Side-chain replacements in a minibinder against a Planctomycetaceae thioesterase family protein

Target sequence, possibly one domain of the full protein: MGFLHHSNFLSYFEVGRTELFRAQGGNYRRMEELGLFFVVAQFTVRFRKPARYDDLLTLNTSISRITPAKLEHHYELLRGTDLICLADSVLACVDSTGQVQRIPNNLVQMTSDL

Starting sequence of the 74-residue minibinder: QLTVRLEFRDEEPSEAMFELALSIVRELLKSVGFVTVEFEYSKAYERLVRRLMRELKDEYGDRVRFELRPIDEQ

Co-folded model of the target and the binder:
Amino acid sequence: MGFLHHSNFLSYFEVGRTELFRAQGGNYRRMEELGLFFVVAQFTVRFRKPARYDDLLTLNTSISRITPAKLEHHYELLRGTDLICLADSVLACVDSTGQVQRIPNNLVQMTSDL
Amino acid sequence: QLTVRLEFRDEEPSEAMFELALSIVRELLKSVGFVTVEFEYSKAYERLVRRLMRELKDEYGDRVRFELRPIDEQ
Repeated sequence: MGFLHHSNFLSYFEVGRTELFRAQGGNYRRMEELGLFFVVAQFTVRFRKPARYDDLLTLNTSISRITPAKLEHHYELLRGTDLICLADSVLACVDSTGQVQRIPNNLVQMTSDL
Repeated sequence: QLTVRLEFRDEEPSEAMFELALSIVRELLKSVGFVTVEFEYSKAYERLVRRLMRELKDEYGDRVRFELRPIDEQ
């Protein structure tokens, strides 16, 4: 979990995507070698409470589902213990032509941390 | 195609919710050329949702399309 400062609401989902990339570690080199990309196919936000642009917010991200070609994440945006919003994303693995492809096994197997 | 689903229910509408929702769609439109925004909302949010649609349409024109899905909570 990380603490986020922001002075406006423009960057919340950019930070969320950055946390997603960080959680995948170094797997982007493997995907690039295979000509594969994740694209966002769907993004859902459920608003709970208001937030001001100068609030100190925490974004929690987790993998909620893995299928052969899709990676799904769940997000919680918090101010302390207050739930500001929930979100869910669906990423599809595609090649350079936009054709759906299988997620490489190495990406999944990189979750064995010490 | 990217579809963004924004759900508004159960809480009171606020200016901060409006600004957050606007920032979400604006941020996504930095990365993609076109977004379909699907609003799912209770009656209390109808004014906020219509305001969001107006602001986004004024700013992005044909780069945004809307789908309205009112929630019948009765």

The site lay along a target strand running from V40 to F47, together with the following loop and a neighboring helix. In the starting design, the binder's first strand paired with the target strand through backbone hydrogen bonds, while its first helix lay against target F9, L10, F13, F47 and P50. Every structure and outcome described here was computed, and none was tested in the laboratory. Each variant was made from the best design so far, called the incumbent, and compared with it.

1. In the model, L2V rendered the binder no more or less sticky toward the target. Binder L2, near the start of the first strand, had rested against target V40, A41 and Q42, whereas the shorter valine reached only V40. The extra reach of leucine apparently counted for little, and the starting design remained the incumbent.

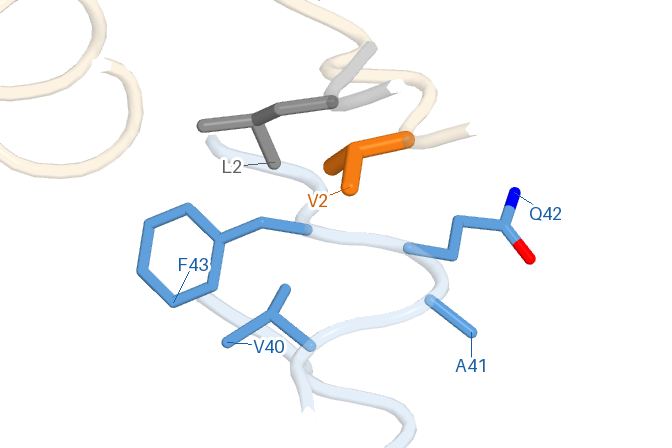
L2V beside target V40, A41, Q42 and F43, with the old side chain gray, the new one orange and target residues blue. Dashes in these pictures mark polar contacts in a single prediction; the text follows the consensus of the predictions, so the two can differ.

2. The modeled complex suggested that K30E did not change binding. Neither lysine nor glutamate at this position in the first helix made lasting contact with the target, which probably explains why reversing the charge mattered so little. Nearby, binder E27 moved from target E14 to the backbone of L10, with no net benefit. The replacement was not kept.

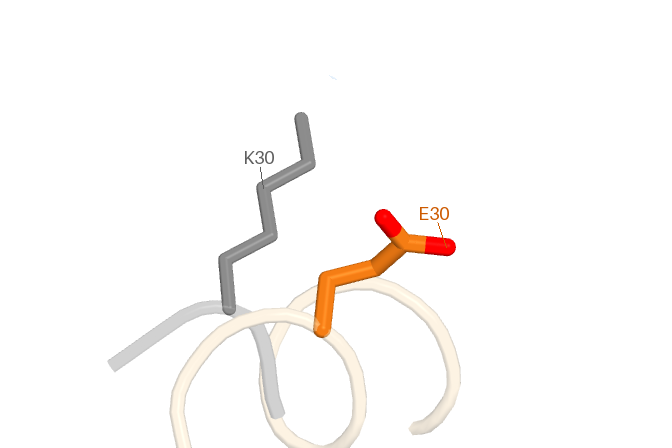
K30E, with no target residue near enough to be drawn.

3. The R9L variant's predicted affinity stayed about level with the incumbent's. Binder position 9 sat in the loop after the first strand, where arginine and leucine alike only grazed target F47. A hydrophobic side chain usually helps by becoming buried, and this one found little to cover. The binder kept R9.

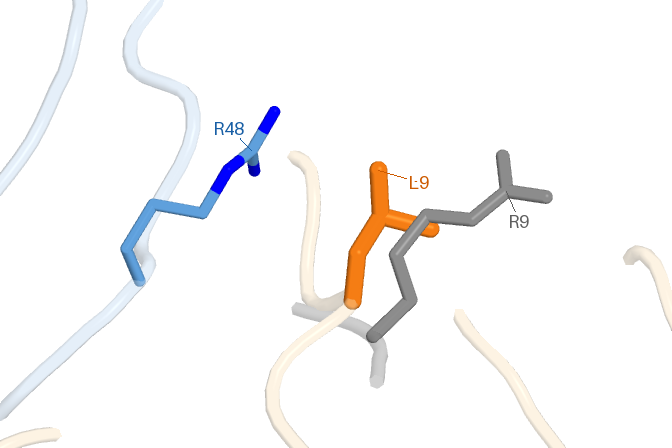
R9L near target R48.

4. Together, L2E, R5N and I24F rendered the binder less sticky in the prediction. Binder L2 had covered target V40 to Q42, R5 had paired its backbone with F43 and V45, and I24, on the helix, had nestled against F13, V45 and F47. The variant could not be placed reliably on the target, so its new contacts were unknown. Asparagine favors strands less than arginine does, and phenylalanine may have crowded the interface, but no single replacement could be blamed. All three were discarded.

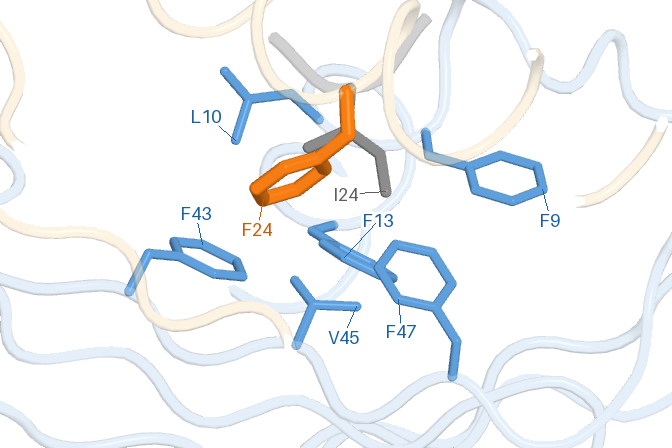
I24F among target F9, L10, F13, F43, V45 and F47.

5. According to the modeled complex, S14E left binding essentially unchanged. In the loop before the binder's first helix, serine had just brushed target P50, and the longer glutamate lay against it. Proline offers a carboxylate no charged partner, so the added contact may have been worth little. The incumbent stood.

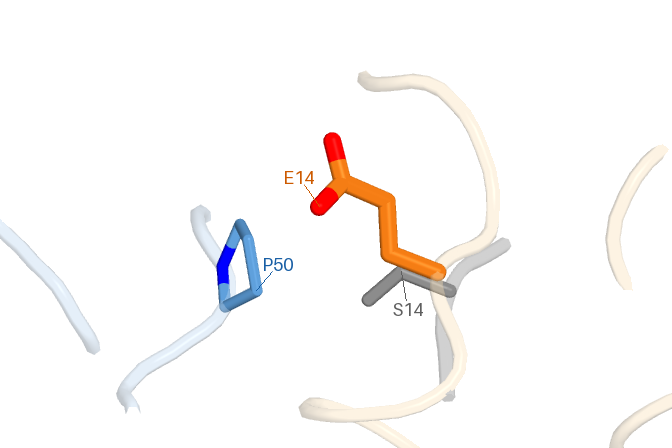
S14E next to target P50.

6. The L20M variant's predicted affinity rose far above the incumbent's. On the first helix, binder L20 had touched target F9 and F47, and methionine kept both while extending to I84. Its unbranched, flexible side chain probably fitted this aromatic recess better than the forked leucine. The surroundings also adjusted: binder V4, M17 and I24 gained contacts with target F43, F47 and F9, respectively, and binder E27 left the like-charged target E14. That last shift had also occurred in neutral variants, so it was unlikely to explain the gain alone. L20M was carried forward.

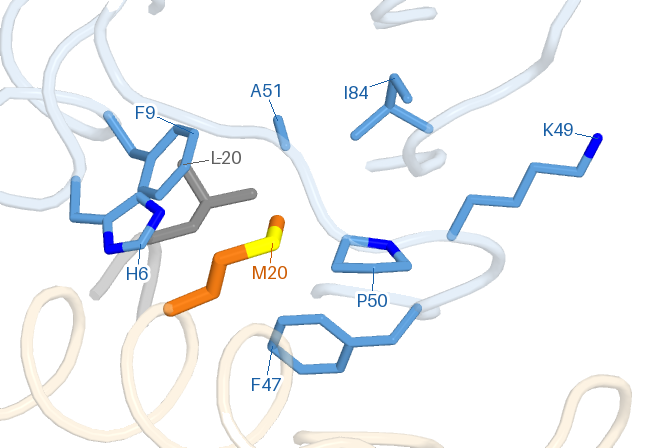
L20M with target F9, F47, P50, A51 and I84.

7. E27L made the binder less sticky in the model. In the incumbent, E27 on the binder's first helix had lain against target N8 and L10 and hydrogen-bonded to the backbone of L10 and S11, as well as to the S11 side chain. Leucine retained only the contact with L10, and binder I24 lost touch with target F9 and L10. A plausible reading was that leucine brought bulk to a polar spot without the hydrogen bonds to compensate. It was rejected.

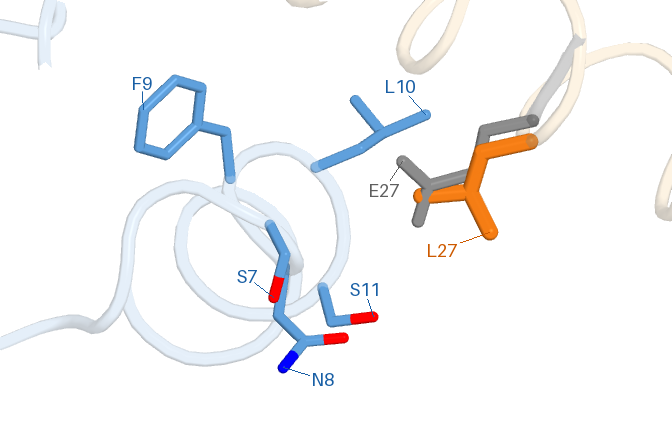
E27L against target S7, N8, F9, L10 and S11.

8. The modeled complex indicated that S14G neither tightened nor loosened binding. Glycine gave up the faint contact between the binder's loop serine and target P50. Since lengthening this side chain had also made no difference, position 14 seemed to contribute little. Serine stayed.

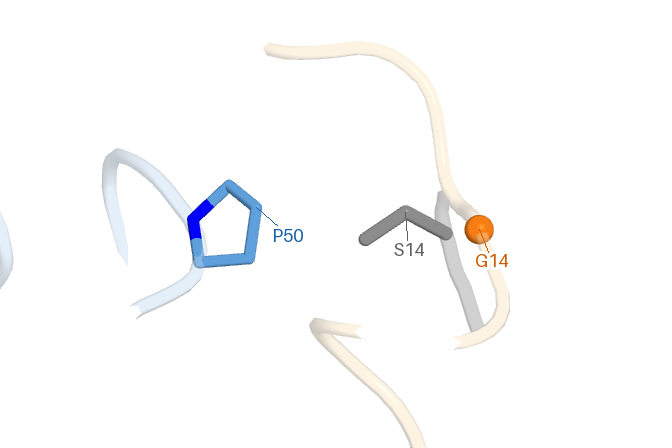
S14G near target P50.

9. With E7K, M17N and E27K combined, predicted affinity sank below the incumbent's. Binder E7 had formed a salt bridge with target R48. Lysine preserved the strand's backbone bonds but put a positive charge beside target R46. On the binder's helix, M17 had covered target F47, K49 and P50, which the short, polar asparagine scarcely reached. Binder K27 still met target L10 and hydrogen-bonded to S11, but lacked the glutamate's bonds to the target backbone. Charge repulsion, poorer packing and lost hydrogen bonds could each have contributed, and none of the replacements was kept.

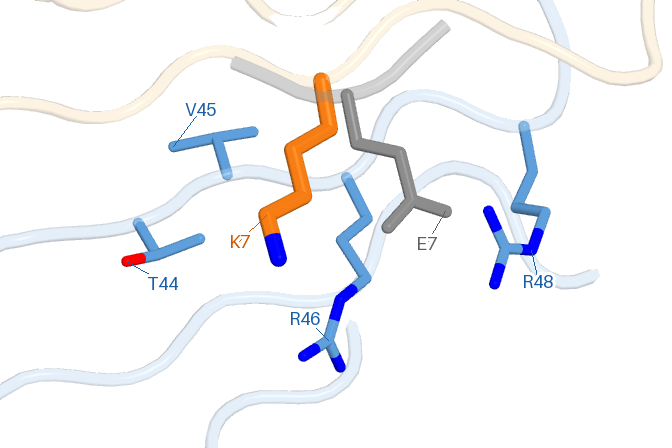
E7K beside target T44, V45, R46 and R48.

10. L28F rendered the binder stickier in the prediction. Binder L28, on the first helix, had contacted only target L10, while phenylalanine spanned L10 and F43. The larger ring probably filled a hydrophobic gap between the target's helix and strand. Binder T3 also gained a backbone hydrogen bond with target A41, extending the strand pairing, although binder V4 and I24 lost some packing. This variant became the incumbent.

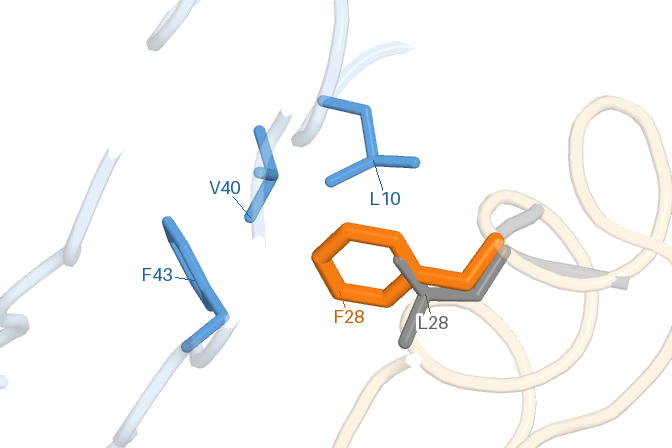
L28F with target L10, V40 and F43.

11. The modeled complex suggested that E27G tightened binding. Binder E27 had by then been pressed against target S7 through L10, hydrogen-bonding to the backbone of N8, F9 and L10. Glycine made only glancing contact with N8 and L10, while binder S23 gained a hydrogen bond to the backbone of target F9. The contacts did not fully explain the gain. Removing the side chain may have let the helix settle and avoided the cost of burying a charge, whereas leucine, tried before F28 was present, had lost the hydrogen bonds while remaining bulky. G27 was carried forward.

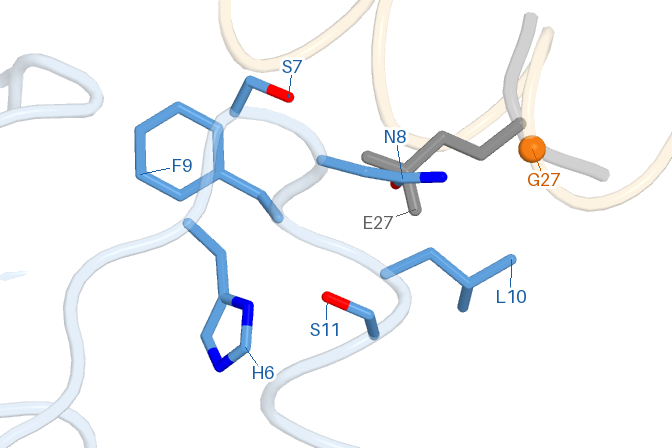
E27G facing target H6, S7, N8, F9, L10 and S11.

12. The K30E variant's predicted affinity, in this newer background, stayed roughly level with the incumbent's. Both lysine and glutamate merely skimmed target N8, so binder position 30 still appeared too peripheral for its charge to matter. The incumbent was unchanged.

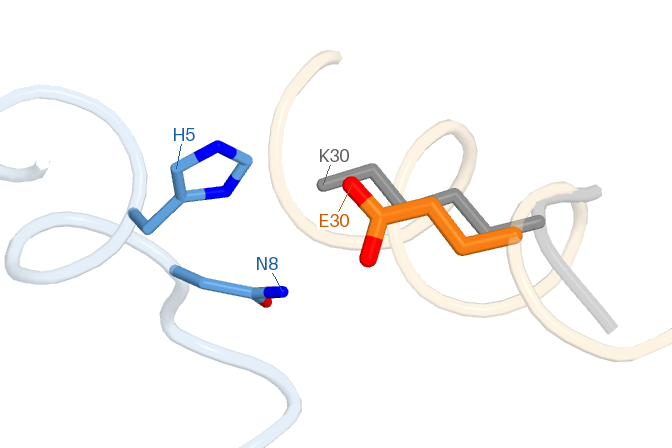
K30E near target H5 and N8.

13. D10A, M17L and K30E together made the binder stickier in the model. Binder D10, in the loop, had formed a salt bridge with target R48. Alanine instead rested against R48, and the backbones of binder R9 and A10 both hydrogen-bonded to target F47, prolonging the strand pairing. Binder L17 kept methionine's contacts with target F47 and P50 but not K49, and E30 hardly touched the target. Binder A16 and M20 gained contact with P50, while M20 let go of I84. Because K30E alone had been neutral, the gain probably came from D10A, M17L or both, but their effects were not separated. All three entered the incumbent.

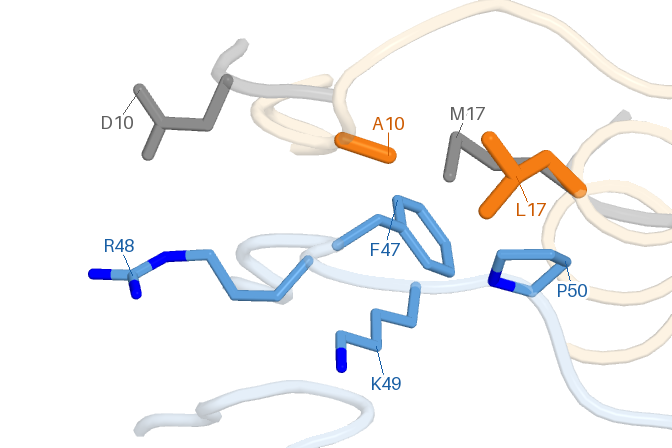
M17L and D10A with target F47, R48, K49 and P50.

14. The modeled complex suggested that M20L, G27D and F28M together loosened binding greatly. On the binder's helix, L20 retained target F9 and F47 but lost methionine's reach to P50 and A51. Binder D27 put a charged side chain against target L10, which glycine had only brushed, and M28 held L10 and F43 but lost the ring's contact with V40. Each replacement undid an earlier favorable one, consistent with the large drop, though their shares were unknown. The variant was discarded.

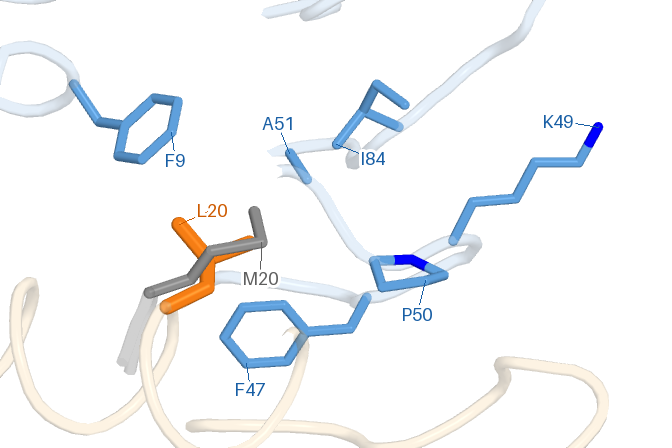
M20L among target F9, F47, K49, P50, A51 and I84.

15. The E55L variant's predicted affinity was about the same as the incumbent's. Position 55 lay on the binder's second helix, and neither residue engaged the target consistently, so the added hydrophobic surface presumably had no partner. E55 was retained.

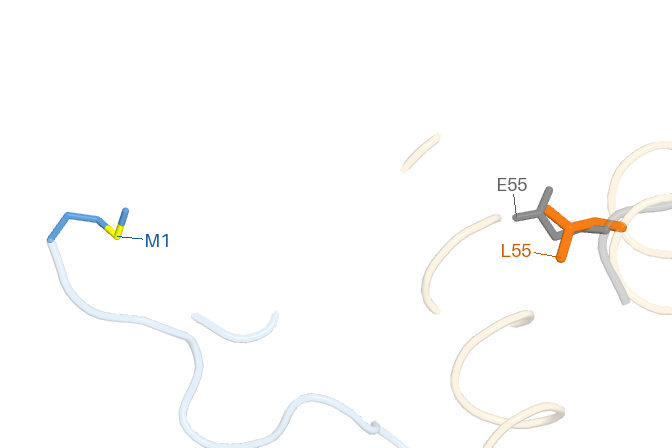
E55L with target M1.

16. L2V, made in the current incumbent, rendered the binder neither more nor less sticky in the prediction. Valine again kept target V40 while giving up A41 and Q42, and this end of the binder's strand still seemed to tolerate the smaller side chain. Leucine stayed.

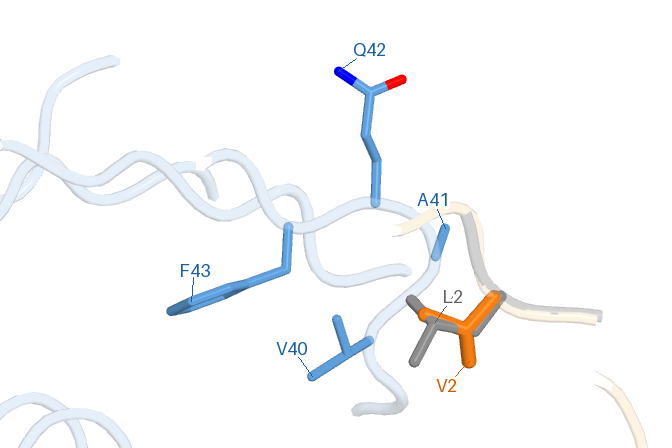
L2V beside target V40, A41, Q42 and F43.

The best design overall was variant 13, carrying D10A, M17L, L20M, E27G, L28F and K30E. It was predicted to bind far better than the starting design, with a confidently modeled interface.

Final sequence: QLTVRLEFRAEEPSEALFEMALSIVRGFLESVGFVTVEFEYSKAYERLVRRLMRELKDEYGDRVRFELRPIDEQ

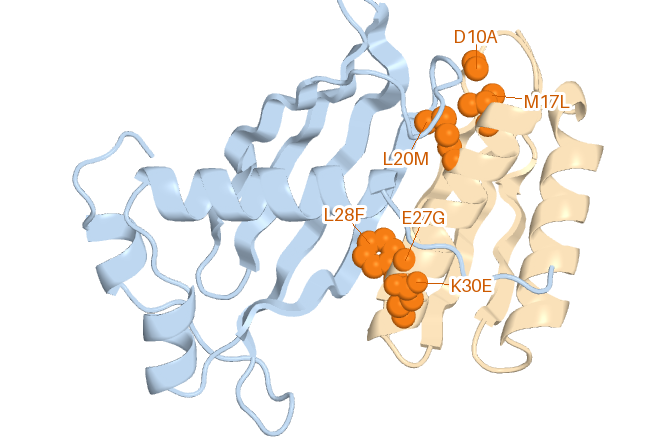
The final complex, with the target pale blue, the binder pale orange and side chains that differ from the start as orange spheres.

For this target, the predictions favored a binder strand paired with target A41, F43, V45 and F47 through the backbones of binder positions 3, 5, 7, 9 and 10. In the best design, E7 added a salt bridge to target R46, and L6 and F8 covered the strand's hydrophobic side chains. On the binder's helix, the predictions favored flexible methionine at 20 against target F9 and F47, aromatic phenylalanine at 28 against L10, V40 and F43, and glycine at 27 facing the start of the target helix. Aliphatic L17 and I24 completed that hydrophobic face. Replacements at binder positions 2, 9, 14, 30 and 55 made little difference on their own.

The modeled results argued against leucine at 20, 27 or 28. More tentatively, because these appeared only in combinations, they also argued against a positive charge at 7, a short polar residue at 17, an aromatic ring at 24, and lysine or aspartate at 27.